# Mutating a minibinder against a DUF4177 protein

The target is a DUF4177 domain-containing protein from Bacillaceae.

Target sequence: MRRKEFIMNYSKPKNDELISEEKGVKLDGFVLPLKDGEQIGHNEFLNKFVDFLEAEGWSYTGMSVQIDANGDSIEDIDE

Starting binder sequence: GKKLLRFDPKDRKKLIEILQKKYPGVKIDPHTTFFAYAPKDPKKAFFNLVLNDFEDEIDKGDFSEKEKKELKQIVKDYLKEWLKKQ

This is the structural model for those sequences.
């Protein structure tokens, strides 16, 4: 089940800005490491995500933020 | 053009500071990055992405409707000028 706060991060189309005729995926959730004690750097993730989008020929418009263990927004832990 | 647009925490902090100069009670978390990769109309989609977030944050604040309008107009004007430089 997706969290409501992440739904707000997607730029919701208002009446005059509906998403195009193409069908796509609205993404909502957290990216977390599978192994205990590991961390995912925000910029590490973004670089890999952009590489994935480029390889698929897909676009993205949205937002992301580094989180701590409690899910709270913090400054990026990487450059 | 440009395949990737980013409005990073450093950009967000600058705009927050401008809003705080007008209304010191503005409190917006500065940590979010906004980005667009290969959008068909990158400037329009990106403008709305960032604007909507600031408008939502302003609406959470303890401001009159007049004050909210003024703050939102500052954001709109700032983002328009910021995008011209991209």

All structures and effects on binding here are computed, and none has been tested by experiment.

## 1. A36G/A38S

Binder A36, in a strand, rests against target T61, while binder A38, in the following loop, grazes target S59. What does A36G/A38S do?

The pair is expected to hurt, so the starting design remains the incumbent, the best so far. The binder shifts: G36 only brushes target Y60 and T61, S38 still grazes S59, and binder A45 settles against T61. Glycine gives up a methyl group and tends to loosen strands, a plausible cause, although serine may share the blame.

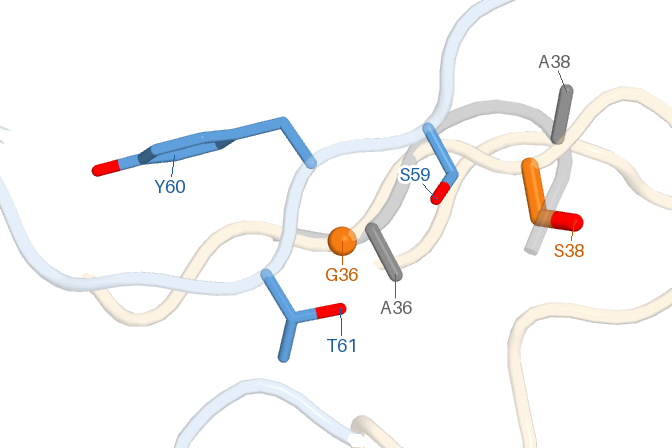
A36G/A38S beside target S59, Y60 and T61, with old side chains in gray, new ones in orange and target residues in blue. Each close-up shows one of several predicted models, with close polar atoms joined by dashes; some don't hold up in repeat predictions, and the text doesn't count them.

## 2. Y37H

Binder Y37 makes a backbone hydrogen bond with target strand residue Y60 and lays its ring against V50, L53 and E54 of a target helix. How does Y37H fare?

This mutation is expected to hurt and is dropped. The candidate has no reliably modeled binding position. Histidine is smaller and more polar than tyrosine, so it probably covers the hydrophobic V50 and L53 less well.

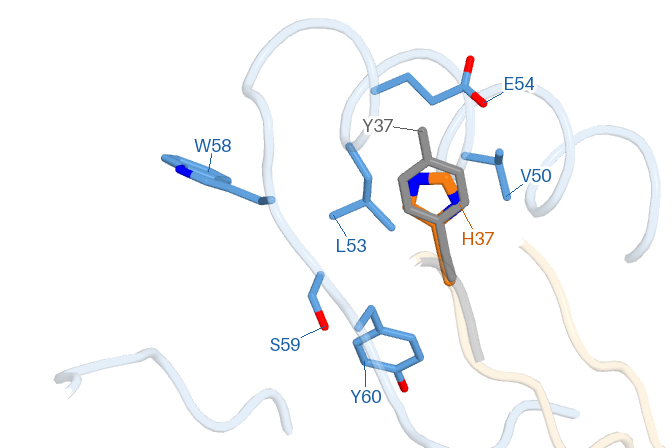
Y37H with target V50, L53, E54, W58 and Y60.

## 3. D29V/T33N

Binder loop residue D29 lightly touches target S73. Binder strand residue T33 leans on target H42 and pairs its backbone with that of target S64. What follows from D29V/T33N?

Together they are expected to hurt badly, and the incumbent stays. No convincing complex emerges. Asparagine favors strands less than threonine does, and valine removes a polar group near S73; either could be responsible.

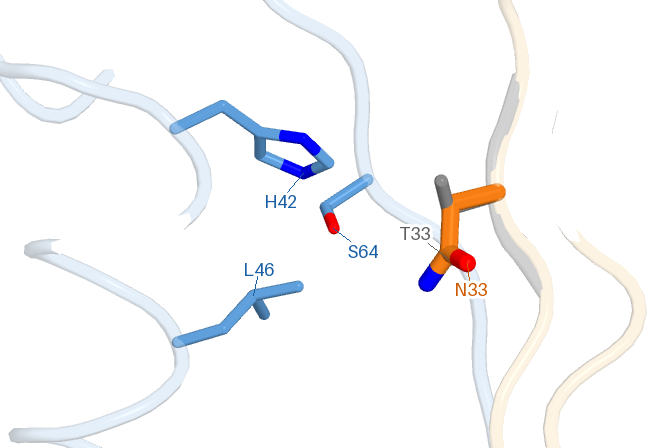
T33N, overlaid on the incumbent's pose, with target H42, L46 and S64.

## 4. F34L/A45L

Binder strand residue F34 sits against target M63, and binder helix residue A45 just reaches target T61. What happens with F34L/A45L?

The two leucines are expected to hurt and are not kept. The binder's placement becomes uncertain, leaving no contacts to interpret. Crowding at position 45 is conceivable, but the mutations cannot be separated.

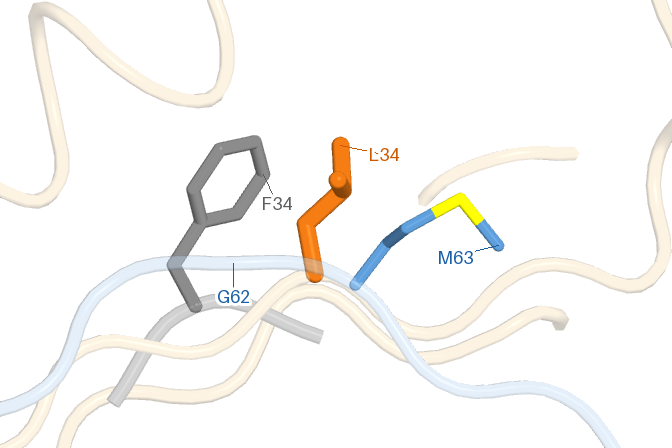
F34L next to target G62 and M63.

## 5. F34N

F34N replaces the same binder ring, which rests on target M63, with a small polar amide. Does it help or hurt?

It is expected to help, and this candidate becomes the incumbent. N34 still contacts M63. Elsewhere, binder L4 meets target V50, binder D29 hydrogen bonds to target S73, and binder H31 bonds to the S73 backbone. Position 34 apparently needs no ring, and asparagine may let the surrounding segments seat better.

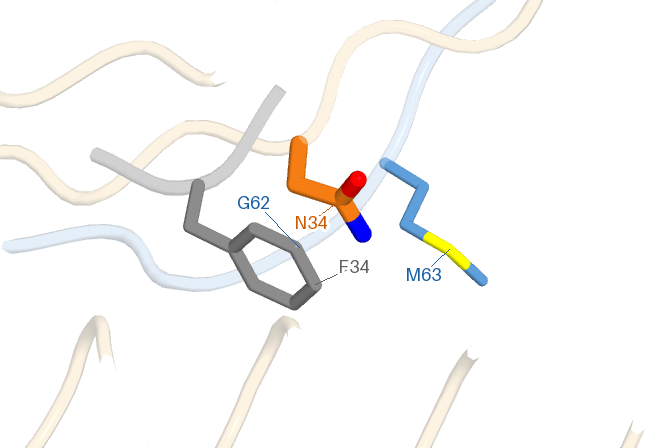
F34N next to target G62 and M63.

## 6. T33H/A36L

In the incumbent's strand, T33 pairs with the backbone of target S64, and A36 contacts target T61. What comes of enlarging both through T33H/A36L?

The combination is expected to hurt and is set aside. H33 keeps the backbone bond, touches target H42 and hydrogen bonds to target D76, while L36 stays on T61. The binder shifts, however: its R6 reaches target L46, but its N34 leaves target M63 and its L49 leaves T61. The added bulk may disturb the fit by more than the new contacts repay.

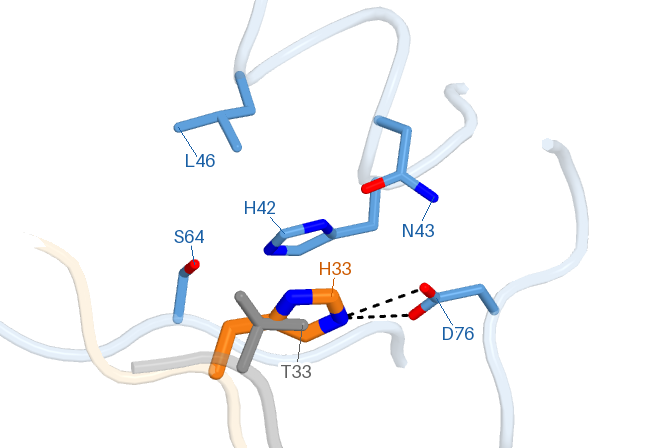
T33H among target H42, N43, L46, S64 and D76.

## 7. L51I/E55L

L51 and E55, in the binder's second helix, have no lasting contact with the target. What is the effect of L51I/E55L?

Predicted binding is essentially unchanged, and the incumbent stands. Neither new residue engages the target, which probably explains the result. Binder H31 loses its hydrogen bond to the target S73 backbone, suggesting that this bond is dispensable.

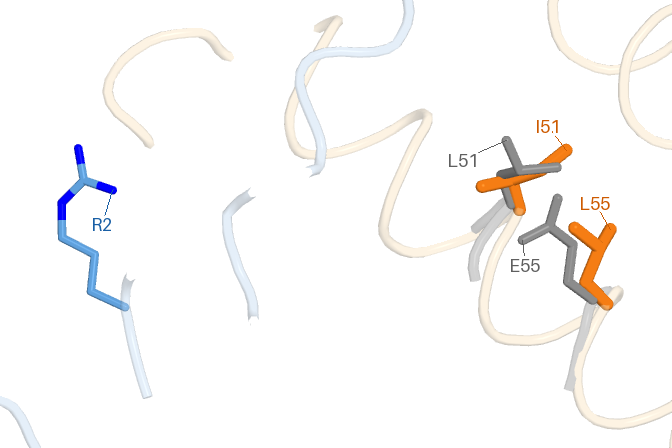
L51I/E55L with target R2.

## 8. D8G/H31K

Binder loop residue D8 has no steady target partner. H31, in another binder loop, lies along target S73, I74 and E75 and bonds to the S73 backbone. How does D8G/H31K compare?

It is expected to hurt, so neither mutation is retained. K31 touches the same residues without the hydrogen bond. The pose moves, separating binder L4, D29 and F35 from target V50, S73 and F49, respectively. Flexible lysine may brace this loop less well than a ring, even beside acidic E75, or glycine may loosen the binder.

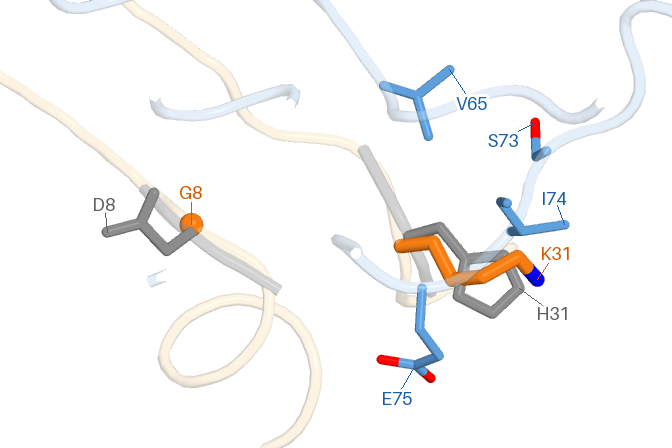
D8G/H31K with target V65, S73, I74 and E75.

## 9. H31R/L49A

Binder H31 lies on the target's S73–E75 loop, while L49 reaches from the binder's second helix to target T61 and G62. What does H31R/L49A bring?

This pair is expected to hurt severely and is discarded. The binder cannot be placed with confidence. Alanine probably removes support from the target strand, and arginine may fit the loop poorly, but their shares are unknown.

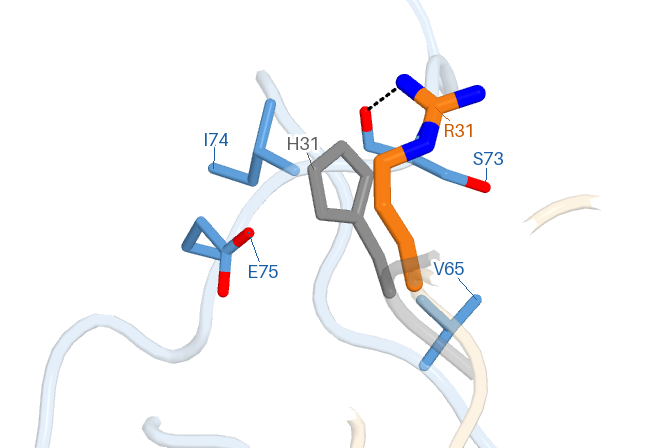
H31R beside target V65, S73, I74 and E75.

## 10. Y37H/K40Y

Binder Y37 covers target V50, L53 and E54 and pairs with Y60, while binder loop residue K40 skims target E22. Where does Y37H/K40Y lead?

These mutations are expected to hurt, leaving the incumbent in place. H37 keeps E54 and the backbone bond but loses V50 and L53. Binder Y40 meets target P13, binder D56 forms a salt bridge with target R2, and binder H31 loses its bond to target S73. Since Y37H also fares worse alone, lost hydrophobic coverage is the likeliest cause.

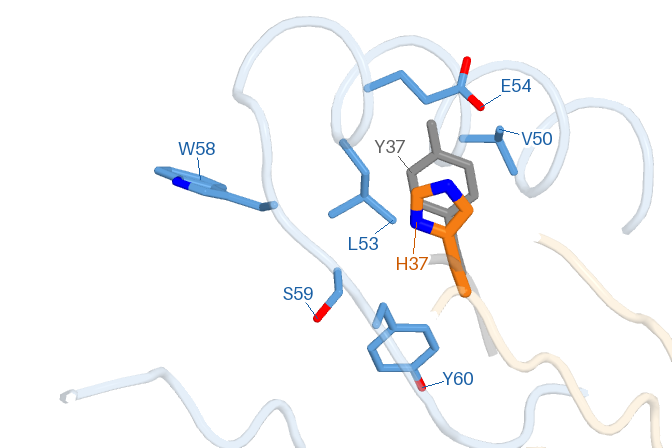
Y37H shown with target V50, L53, E54 and Y60.

## 11. F35Y/A36V

Binder strand residue F35 nestles against target L46, F49 and Y60 and pairs with the backbone of target G62. Its neighbor A36 touches target T61. What should F35Y/A36V do?

The pair is expected to help and joins F34N in a new incumbent. Y35 keeps the old contacts, adds target M63 and S64, and hydrogen bonds to S64; V36 stays on T61. As the pose adjusts, binder R6 meets target L46, binder K44 forms a salt bridge with target E17, and binder N34 leaves M63.

Tyrosine plausibly suits a hydrophobic patch with a polar rim, and branched valine favors strands. Neither mutation can be credited alone.

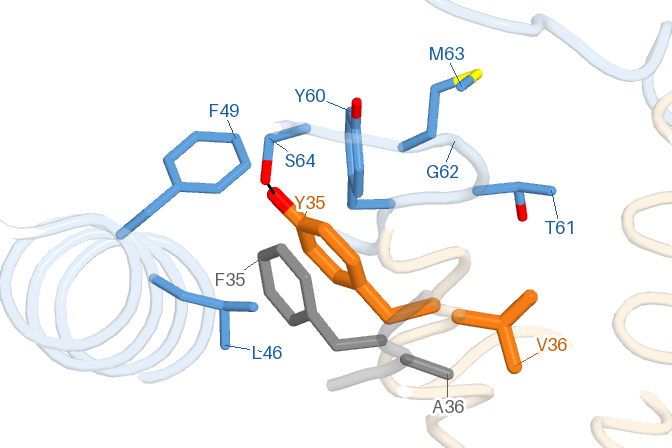
F35Y/A36V against target L46, F49 and Y60 through S64.

## 12. H31V/T32E

In the loop before the binder strand, H31 contacts target S73, I74 and E75, and T32 rests on target M63. How does H31V/T32E turn out?

It is expected to hurt and is not carried forward. Both new residues keep those partners and add target V65, but the binder shifts, and the hydrogen bonds from its positions 29 and 31 to S73 disappear. Valine may fit the loop less well than histidine, or a charge beside hydrophobic M63 and V65 may be costly.

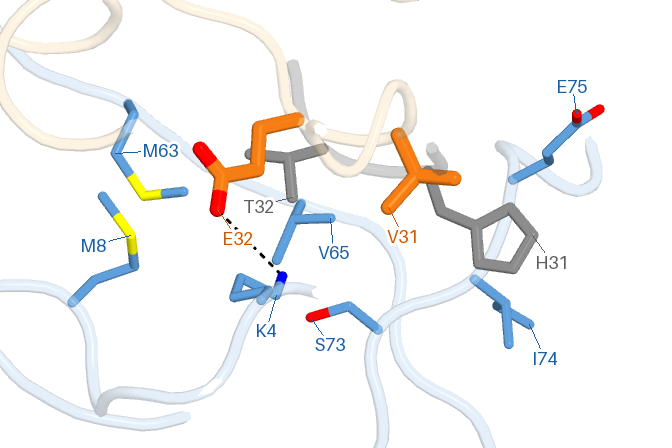
H31V/T32E with target M63, V65, S73, I74 and E75.

## 13. L4Y/T33Q

Binder loop residue L4 touches target V50, and binder T33 holds target S64 backbone to backbone. What results from L4Y/T33Q?

This combination is expected to help, making the candidate the incumbent. Y4 spans target L46 and V50. Q33 keeps the backbone bond, contacts target H42 and hydrogen bonds to target D76. Binder K3 gains target V50, E54 and a salt bridge to D51, while binder K44 loses target E17.

The larger ring probably covers more of the helix, and flexible glutamine may reach D76 without displacing the strand, though their contributions are not separated.

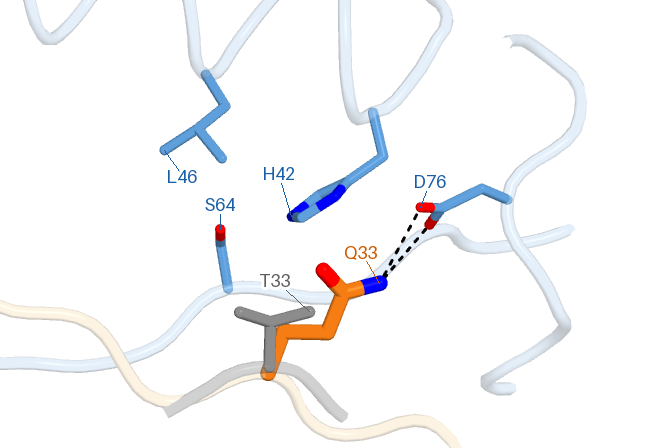
T33Q among target H42, L46, S64 and D76.

## 14. Y4I/Q33Y

Binder Y4 now covers target L46 and V50, and binder Q33 engages target H42, S64 and D76. What about Y4I/Q33Y?

The exchange is expected to hurt greatly, and the incumbent holds. Y33 retains glutamine's partners, but I4 has no stable target contact, and binder K3 lets go too. Uncovering the helix at position 4 is a likely cause. A ring at 33 may also be awkward, as possibly in candidate 6, so a bond to D76 is no guarantee.

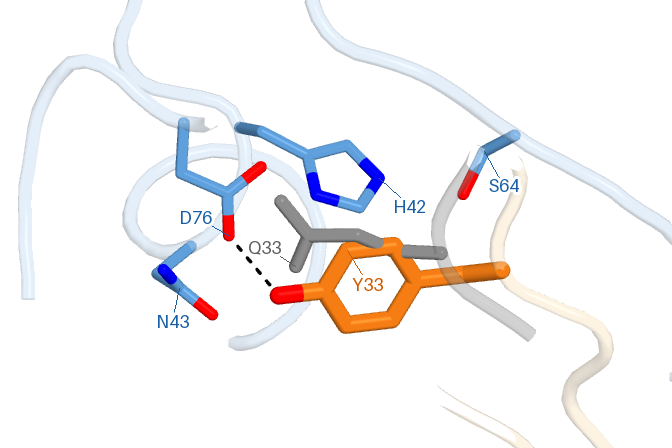
Q33Y with target H42, N43, S64 and D76.

## 15. I18E

I18, in the binder's first helix, makes no persistent target contact. What does adding a charge through I18E do?

It is expected to make little difference and is not adopted. E18 also stays off the target. Binder R6 gains a salt bridge to target D76 and binder Q33 a hydrogen bond to target H42, while binder K3 loses target V50, D51 and E54. These changes may cancel, or each may matter little.

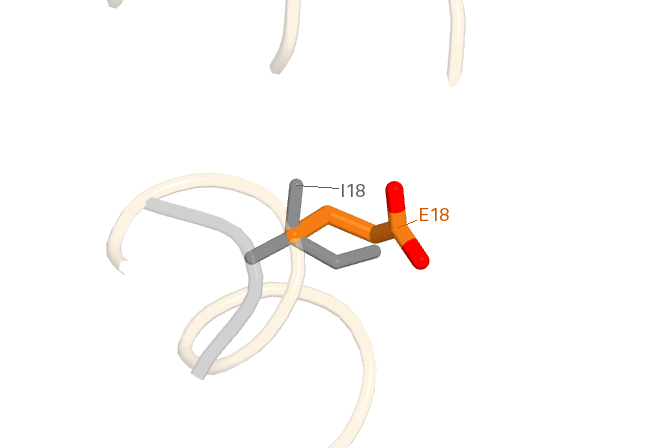
I18E, with no target residue near enough to draw.

## 16. D41N/F46L

Neither binder loop residue D41 nor binder helix residue F46 touches the target steadily. What is the prediction for D41N/F46L?

The pair is expected to help and enters the incumbent. Neither new residue makes a lasting target contact, so the contacts do not explain the gain. An effect on the binder's own fold, or less repulsion from this acidic target, is possible.

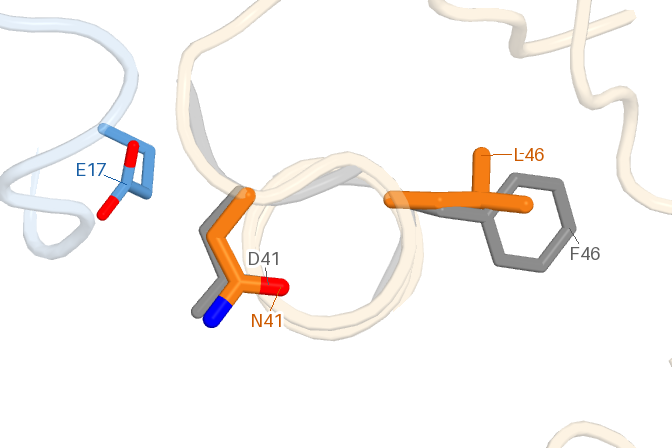
D41N/F46L with target E17.

## The resulting design

Candidate 16 is the best overall. It carries L4Y/T33Q/F34N/F35Y/A36V/D41N/F46L, which together are expected to help greatly relative to the start, and its interface is modeled with confidence.

Final binder sequence: GKKYLRFDPKDRKKLIEILQKKYPGVKIDPHTQNYVYAPKNPKKALFNLVLNDFEDEIDKGDFSEKEKKELKQIVKDYLKEWLKKQ

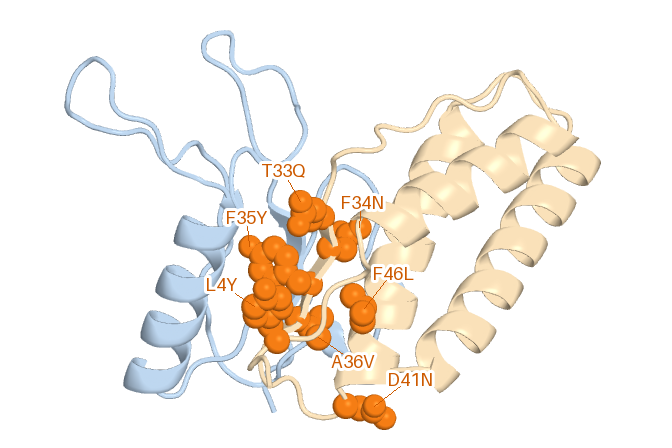
The whole final complex, with the target in pale blue, the binder in pale orange and side chains that differ from the start as orange spheres.

## What this target wants from a binder

The predictions favor a binder strand whose positions 33, 35 and 37 pair with the backbones of target S64, G62 and Y60. Their preferred side chains are a flexible glutamine at 33 reaching target H42 and D76, a tyrosine at 35 joining hydrophobic contact to an S64 hydrogen bond, and a tyrosine at 37 covering target V50 and L53. Between them, the favored design has a small polar asparagine at 34 and a compact valine at 36.

Around the strand, the models favor binder Y4 over target L46 and V50, binder H31 along target S73–E75 with D29 bonding to S73, and hydrophobic binder L49 against target T61 and G62.

The clearest thing to avoid is histidine at binder position 37. On the weaker evidence of paired mutations, the predictions also disfavor isoleucine at 4, replacing H31, asparagine or a ring at 33, glycine or leucine at 36, and alanine at 49. Extra contacts alone do not ensure better predicted binding.